Interviewer: The target is a CdvA-like coiled-coil domain-containing protein from Candidatus Thorarchaeota, possibly just one domain of it: MRRDSATTASDSSISWGKIDRSKNNSKSLTFMEIRLRSLGKAIDEIKTKRMRLEHDLRRGHFPESEYASSLLKLIIESNTLSKEREKVAERVKRLRNKGLIQR

The starting design is this 76-residue minibinder: SESEEERKALKFMLDMLTDLMKALEDSMKELRKKKDDSDDDKKRLKELEEQYEEAKELYAFVRKLYEKAEEAAKNQ

The two are predicted to dock like this:
Amino acid sequence: MRRDSATTASDSSISWGKIDRSKNNSKSLTFMEIRLRSLGKAIDEIKTKRMRLEHDLRRGHFPESEYASSLLKLIIESNTLSKEREKVAERVKRLRNKGLIQR
Amino acid sequence: SESEEERKALKFMLDMLTDLMKALEDSMKELRKKKDDSDDDKKRLKELEEQYEEAKELYAFVRKLYEKAEEAAKNQ
């Protein structure tokens, strides 16, 4: 049906009116839940990359210093993503606790 | 020289790992201070502990590389 909600905001009857914020909170929660899953997937992909690095090192495919540099970058990236996931998870918790979506 | 640049890069990595381990320790201390022992907090603490152990292992690995590079420089 109406799939693009942005087009309903410009009624030509001069009512550049108020947007009902309670409906937008539901969309915001959905977006944040998608982002939370995406962050989790990215963290899991880093775990896979670390296993590949270790495997390649054992087979002698690269210098030890390049392995160390690459692994350090992955550990830092994993920590950064974990912090962002924590922030997003806290916002999801607060949105659910506002009572707009609790039932 | 190439040898000198390698030693500088390894030393830089050791310094970065020291800072990372301190930051992880601080994060774990803050989380352990919370009396609310929620499942989310337990998962986060486990993640931090895993990251800390990985950083510690990498530190030991890089330290060995640095020591080898310094020994090689003595033999020039």

How does it sit on the target?

Designer: All the structures and outcomes here are computed from models of the interface, not measured. The binder lays two helices against a helical face of the target. From its first helix, Met13, Met16 and Leu17 gather around the target's Leu72. From its second, Leu58 rests among the target's Ala68, Leu71, Leu72 and Ile75, with Phe61 and Leu65 toward Glu64. The binder's Gln51 hydrogen-bonds to the target's Ser78 and Ser82, while its Arg44, Glu47 and Glu54 form salt bridges with Glu86, Arg85 and Arg50, respectively.

Interviewer: The first trial makes the binder mutations R44Q, E47K, F61W and L65H. What happens?

Designer: A large predicted loss, with no reliable placement of the binder. The mutations remove the charges that paired with the target's Glu86 and Arg85, and alter the side chains beside its Glu64. Any of these could contribute. The starting design remains the current lead.

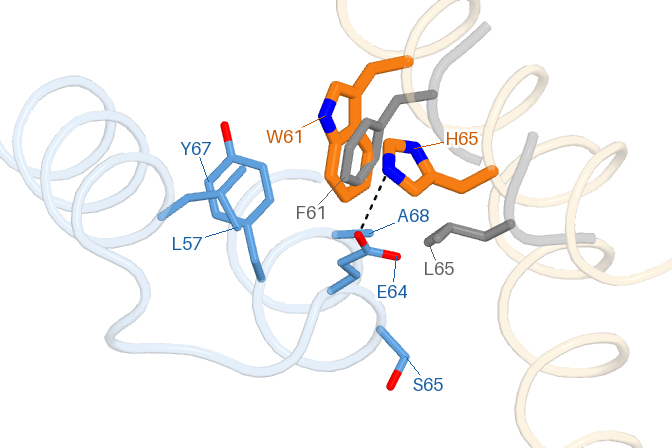
F61W and L65H near the target's Glu64, Tyr67 and Ala68, with old side chains in gray, new ones in orange and target residues in blue. In every panel, a dashed line is a polar contact in that particular model; the text counts only contacts that most of the models share.

Interviewer: What about E54Q with E71A?

Designer: That gives a predicted gain, and both are carried forward. The binder's Glu54 had a salt bridge with the target's Arg50. Gln54 gives that up but stays against Arg50 and also reaches Ile75, so a neutral amide may suit this border between charged and hydrophobic surface. Position 71, on the second helix, has no lasting target contact either way, though neither mutation is tested alone. The binder's Lys43 also ends up near the target's similarly charged Arg85.

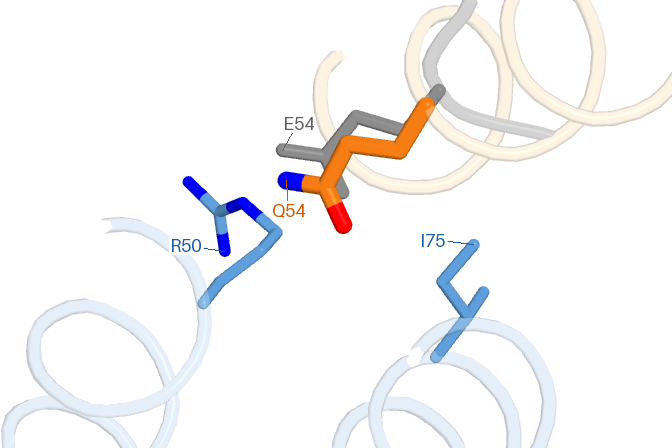
E54Q beside the target's Arg50 and Ile75.

Interviewer: How do L20I and K43R fare?

Designer: The prediction is essentially unchanged, so neither is kept. In the first helix, Leu20 only grazed the target's Ile75, Ile76 and Asn79, whereas Ile20 settles against Ile76. Arginine at 43 still leaves a positive charge near the target's Arg85. Both swaps preserve the side chain's character, which may explain the flat result.

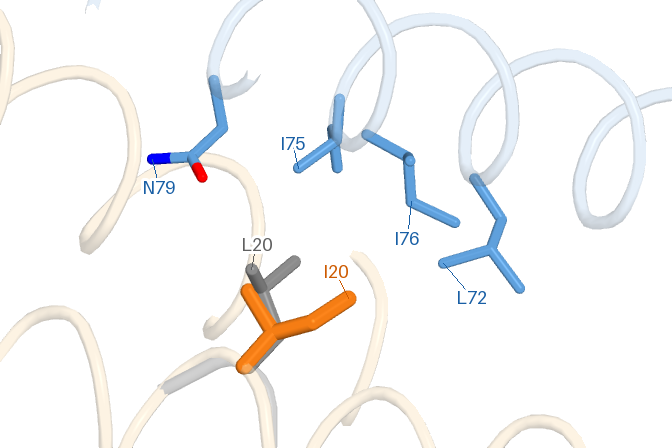
L20I with the target's Leu72, Ile75, Ile76 and Asn79.

Interviewer: Next come K43Y, Q51E, L58M and F61Q.

Designer: The predicted loss is large, and no convincing complex emerges. Tyrosine removes the positive charge near the target's Arg85, but Glu51 lacks the amide that can donate hydrogen bonds to its serines. The binder's Leu58 and Phe61, both in hydrophobic contact with the target, change too. The blame can't be divided, and the set is dropped.

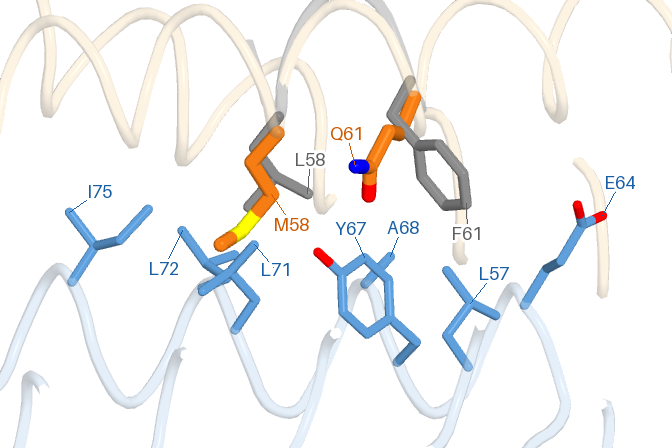
L58M and F61Q, overlaid on the current lead's pose, near the target's Leu57, Tyr67, Leu71 and Ile75.

Interviewer: And L58K by itself?

Designer: Also a large predicted loss, and this time a single mutation accounts for it. Leu58 fitted against the target's Ala68, Leu71, Leu72 and Ile75. With lysine, the binder has no dependable position. The likely reason is that a charged group is costly to bury in such an oily patch. Leucine stays.

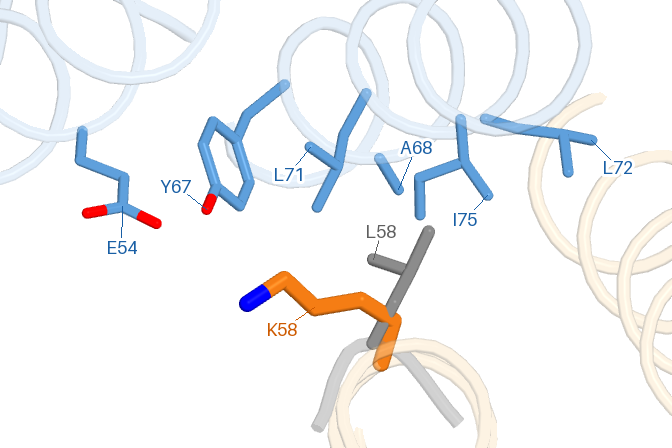
L58K among the target's Ala68, Leu71, Leu72 and Ile75.

Interviewer: What comes of L20H, D36Y, Q54S and L58M?

Designer: They bring a large predicted loss and leave the docking uncertain. Tyrosine can't keep the salt bridge between the binder's loop residue Asp36 and the target's Lys93. Serine is probably too short to span Arg50 and Ile75 as Gln54 did, and histidine makes position 20 more polar. Methionine at 58 appears in another losing set, but isn't isolated. None is kept.

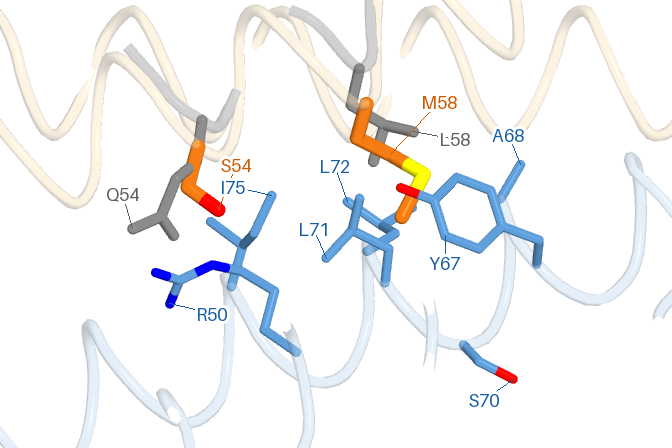
L58M and Q54S, overlaid on the current lead's pose, near the target's Arg50, Leu71, Leu72 and Ile75.

Interviewer: Then L24Y, Q54E, L58S and F61Y?

Designer: Another large predicted loss, without a trustworthy pose, so the current lead stands. Small, polar serine would leave the target's patch around Leu71 poorly covered, making position 58 a plausible cause. However, the binder also undoes E54Q, adds a hydroxyl to the ring at 61, and puts a bulky tyrosine where Leu24 brushed the target's Asn79.

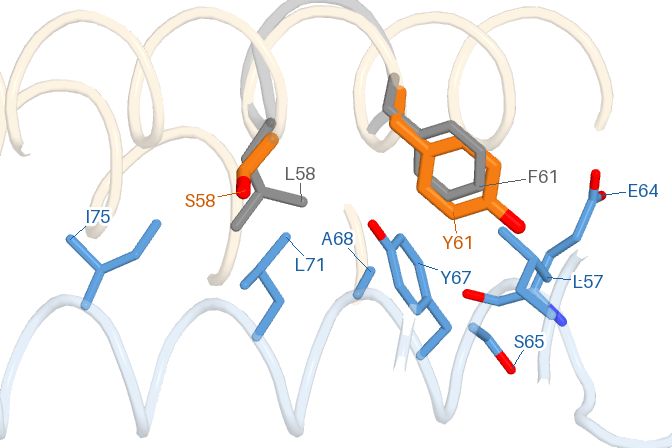
F61Y and L58S, overlaid on the current lead's pose, near the target's Tyr67, Ala68, Leu71 and Ile75.

Interviewer: How about M16F with F61M?

Designer: The pair is rejected with a large predicted loss. Phe16 keeps contact with the target's Leu72 and adds Ile76. But where Phe61 lay against the target's Leu57, Glu64, Tyr67 and Ala68, Met61 retains only Tyr67. The binder's Met13 also loses the target's Ser69. I suspect the flat ring covers that surface better than a flexible chain, although M16F could share the responsibility.

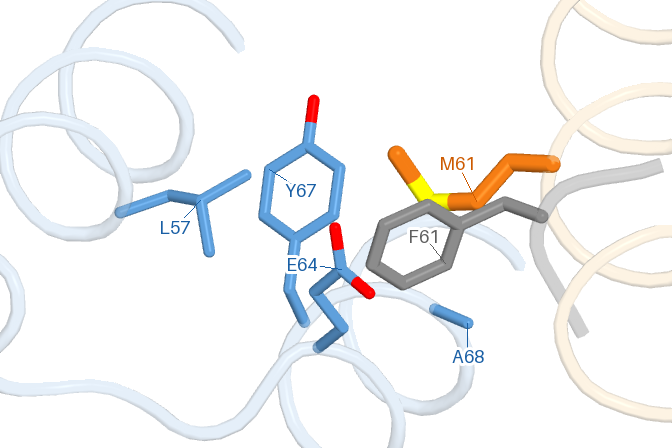
F61M beside the target's Leu57, Glu64, Tyr67 and Ala68.

Interviewer: What does R44W do?

Designer: It earns a predicted gain and joins the current lead. Arg44, on the second helix, formed a salt bridge with the target's Glu86. Tryptophan gives up the charge and spreads across Ser82, Lys83 and Glu86, while the binder's Gln51 gains a hydrogen bond to the target's Asn79. Lysine and glutamate have hydrocarbon stems beneath their charged tips, and covering those with a broad ring may be worth more than an exposed ion pair.

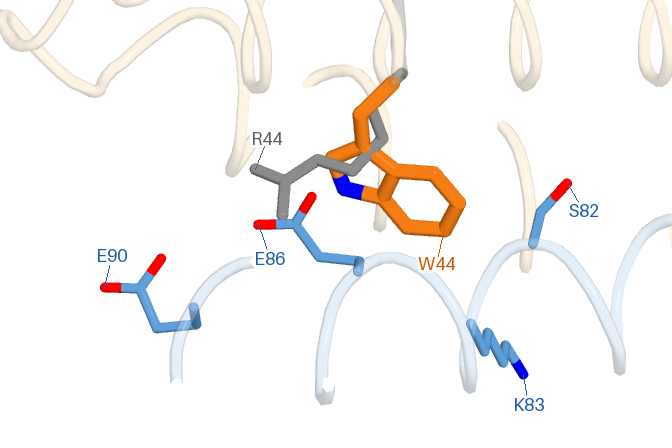
R44W with the target's Ser82, Lys83, Glu86 and Glu90.

Interviewer: Now L10Y, M16Q, K22N and S27D, all in the first helix.

Designer: Together they produce a predicted gain, and all are carried forward. Tyr10 reaches the target's Ser65, and Asp27 forms a salt bridge with its Lys83, both from positions that had no steady contact. Gln16 stays against Leu72 as methionine did, and position 22 remains uninvolved.

Elsewhere, the binder's Leu20 settles against the target's Asn79, and its Lys43 is no longer close to Arg85. In exchange, Glu47 loses its salt bridge and Gln51 its hydrogen bond to the backbone of the target's Ser78. A wider footprint may explain the gain, but no single mutation can claim it.

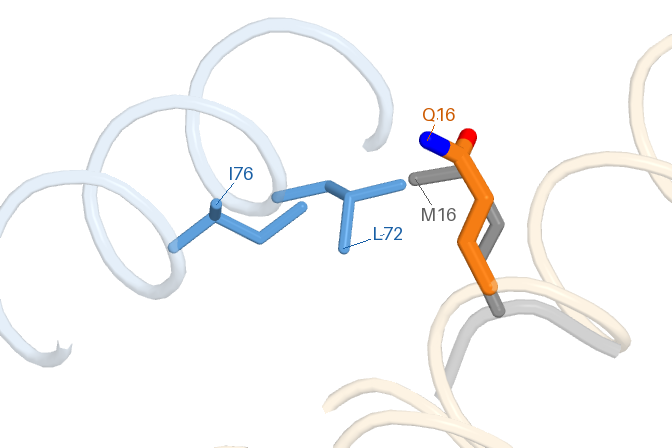
M16Q near the target's Leu72 and Ile76.

Interviewer: What is the effect of D39K and E49K?

Designer: No appreciable predicted change. Neither of these second-helix positions engages the target steadily before or after, so the reversed charges seem to have nothing to act on. They aren't adopted.

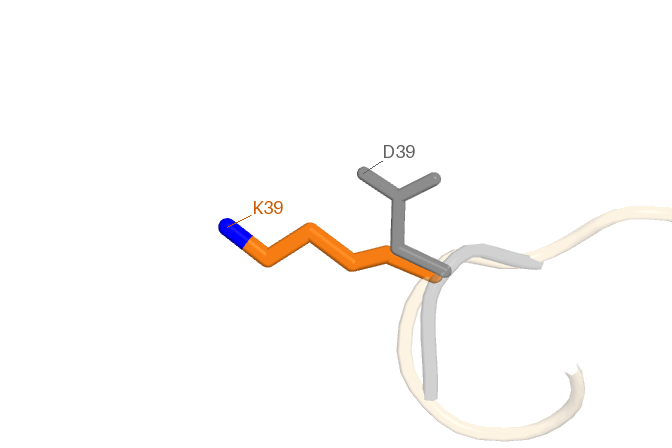
D39K, with no target residue close enough to be drawn.

Interviewer: And K68R?

Designer: It comes out about level with the current lead. The binder's Lys68 had no persistent partner, and arginine forms a salt bridge with the target's Glu64. That contact brings no evident benefit, perhaps because water competes well for charges at the rim of an interface. Lysine stays.

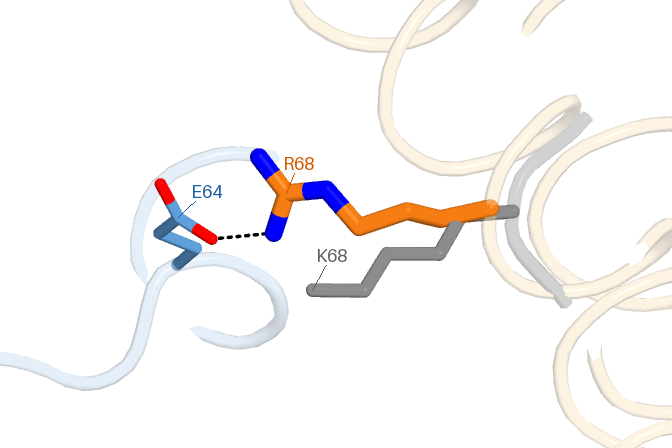
K68R with the target's Glu64.

Interviewer: Where do Q16V, L17M, D27Y and L58E lead?

Designer: To a large predicted loss, with no clear binding arrangement. Glutamate puts a charge into the hydrophobic site that fared so poorly with lysine, which might be enough. The binder also loses Asp27's pairing with the target's Lys83 and changes positions 16 and 17, both against Leu72. The set is discarded.

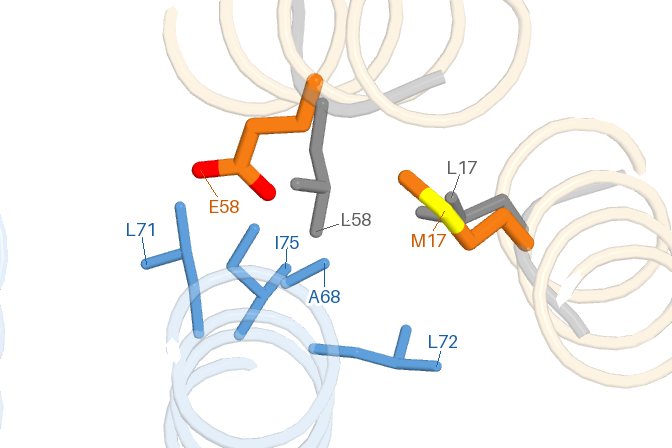
L58E and L17M, overlaid on the current lead's pose, near the target's Ala68, Leu71, Leu72 and Ile75.

Interviewer: What about L20S and V62M?

Designer: The models show a large predicted loss, so neither is retained. Leu20 rested against the target's Asn79, while Ser20 only skims Asn79 and Ile75. On the second helix, Met62 presses against the target's Ala68 and Leu72, where valine hardly reached Ala68.

The binder's Met13 loses the target's Ala68, and its Trp44 loses Lys83. Yet its Leu17 gains Ile75, and its Lys34 pairs with Glu86 and Glu90. These mixed contacts don't explain so large a loss. Serine may leave a gap, or methionine may crowd the core.

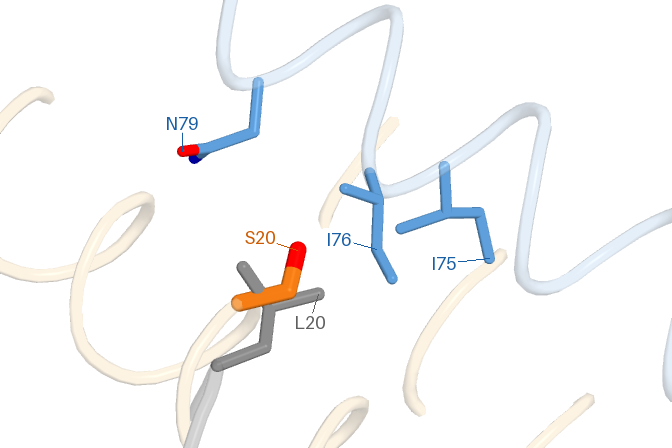
L20S near the target's Ile75, Ile76 and Asn79.

Interviewer: How does S3L do?

Designer: There is neither a predicted gain nor a loss to speak of. Near the start of the first helix, neither serine nor leucine finds a stable target partner, so the current lead keeps serine.

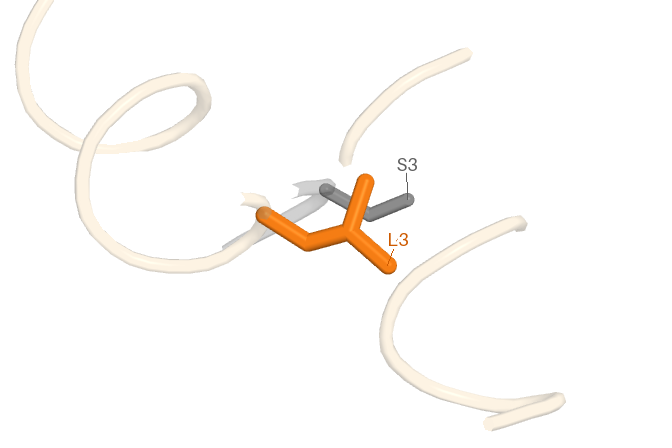
S3L, with no target residue near enough to show.

Interviewer: And E5R?

Designer: Much the same prediction as the current lead. This first-helix position makes no sustained target contact with either charge, and the mutation is left out.

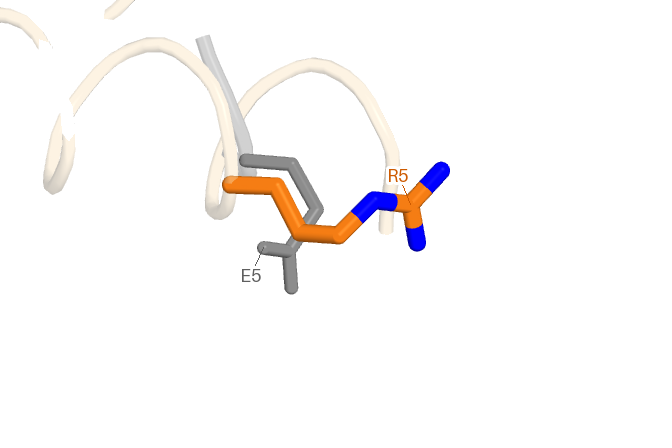
E5R, with no target residue within drawing range.

Interviewer: What happens with Q16R, L20I, L24M and V62E?

Designer: A large predicted loss, and the binder can't be placed with confidence. Arg16 would bring a charge beside the target's Leu72, and Glu62 another near Ala68, both at the hydrophobic patch. Those seem likelier causes than the conservative swaps near the target's Asn79, especially as L20I appeared in a neutral trial. None goes forward.

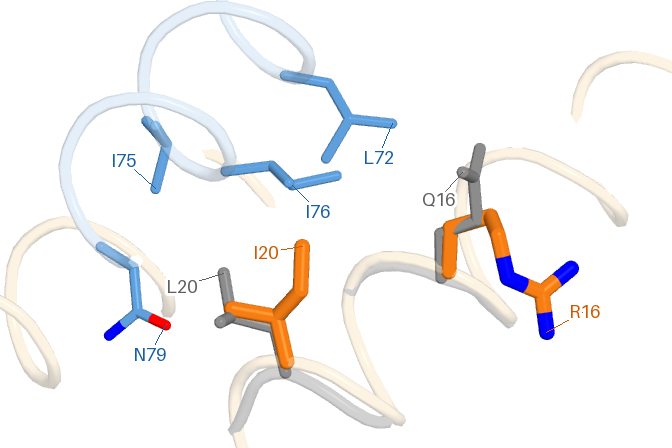
L20I and Q16R, overlaid on the current lead's pose, near the target's Leu72, Ile75, Ile76 and Asn79.

Interviewer: And M13V, W44N, Q54L and F61H?

Designer: That is a predicted loss, though a less severe one. Val13 keeps the target's Leu72 but gives up Ala68 and Ser69. Asn44 only brushes the area that tryptophan covered. Leu54 preserves the contacts with the target's Arg50 and Ile75, while His61 trades phenylalanine's broad packing for a hydrogen bond to Glu64. The binder's Leu58 also loses the target's Ile75. Reduced coverage probably contributes, and the current lead is unchanged.

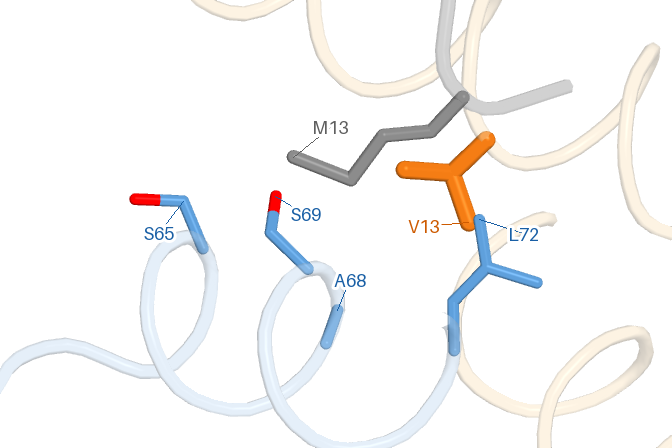
M13V with the target's Ser65, Ala68, Ser69 and Leu72.

Interviewer: Which design is best overall?

Designer: The one carrying L10Y, M16Q, K22N, S27D, R44W, E54Q and E71A. It shows a large predicted gain over the start, with a confidently modelled interface: SESEEERKAYKFMLDQLTDLMNALEDDMKELRKKKDDSDDDKKWLKELEEQYEQAKELYAFVRKLYEKAEAAAKNQ

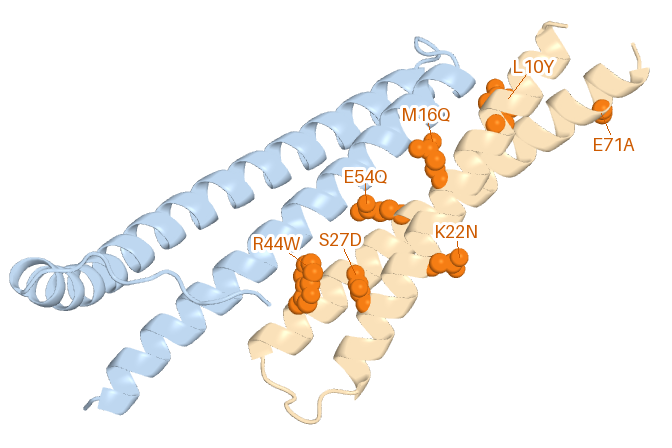
The whole final complex, with the target in pale blue, the binder in pale orange and side chains that differ from the start as orange spheres.

Interviewer: So what does this target want from a binder?

Designer: The predictions favor a close-fitting hydrophobic core. The binder's Leu58 covers the target's Ala68, Leu71, Leu72 and Ile75, supported by Met13 and Leu17, with Phe61 against Leu57 and Tyr67. Every variant replacing Leu58 or Phe61 loses ground, although only L58K is tested alone.

Farther along, they favor a broad aromatic at binder position 44, over the target's Ser82, Lys83 and Glu86. The best design also has neutral amides at 51, hydrogen-bonding to the target's Asn79 and Ser82, and at 54, between Arg50 and Ile75. Its Tyr10 and its Asp27, paired with the target's Lys83, extend the interface, though their support comes from a combined trial.

The predictions argue against charge in the hydrophobic patch and, more tentatively, against smaller side chains at binder positions 13, 20, 44 and 61. Changes away from the target do little on their own, and an extra salt bridge need not help. Here, the models favor covering the target's surface with well-fitting side chains over simply matching its charges.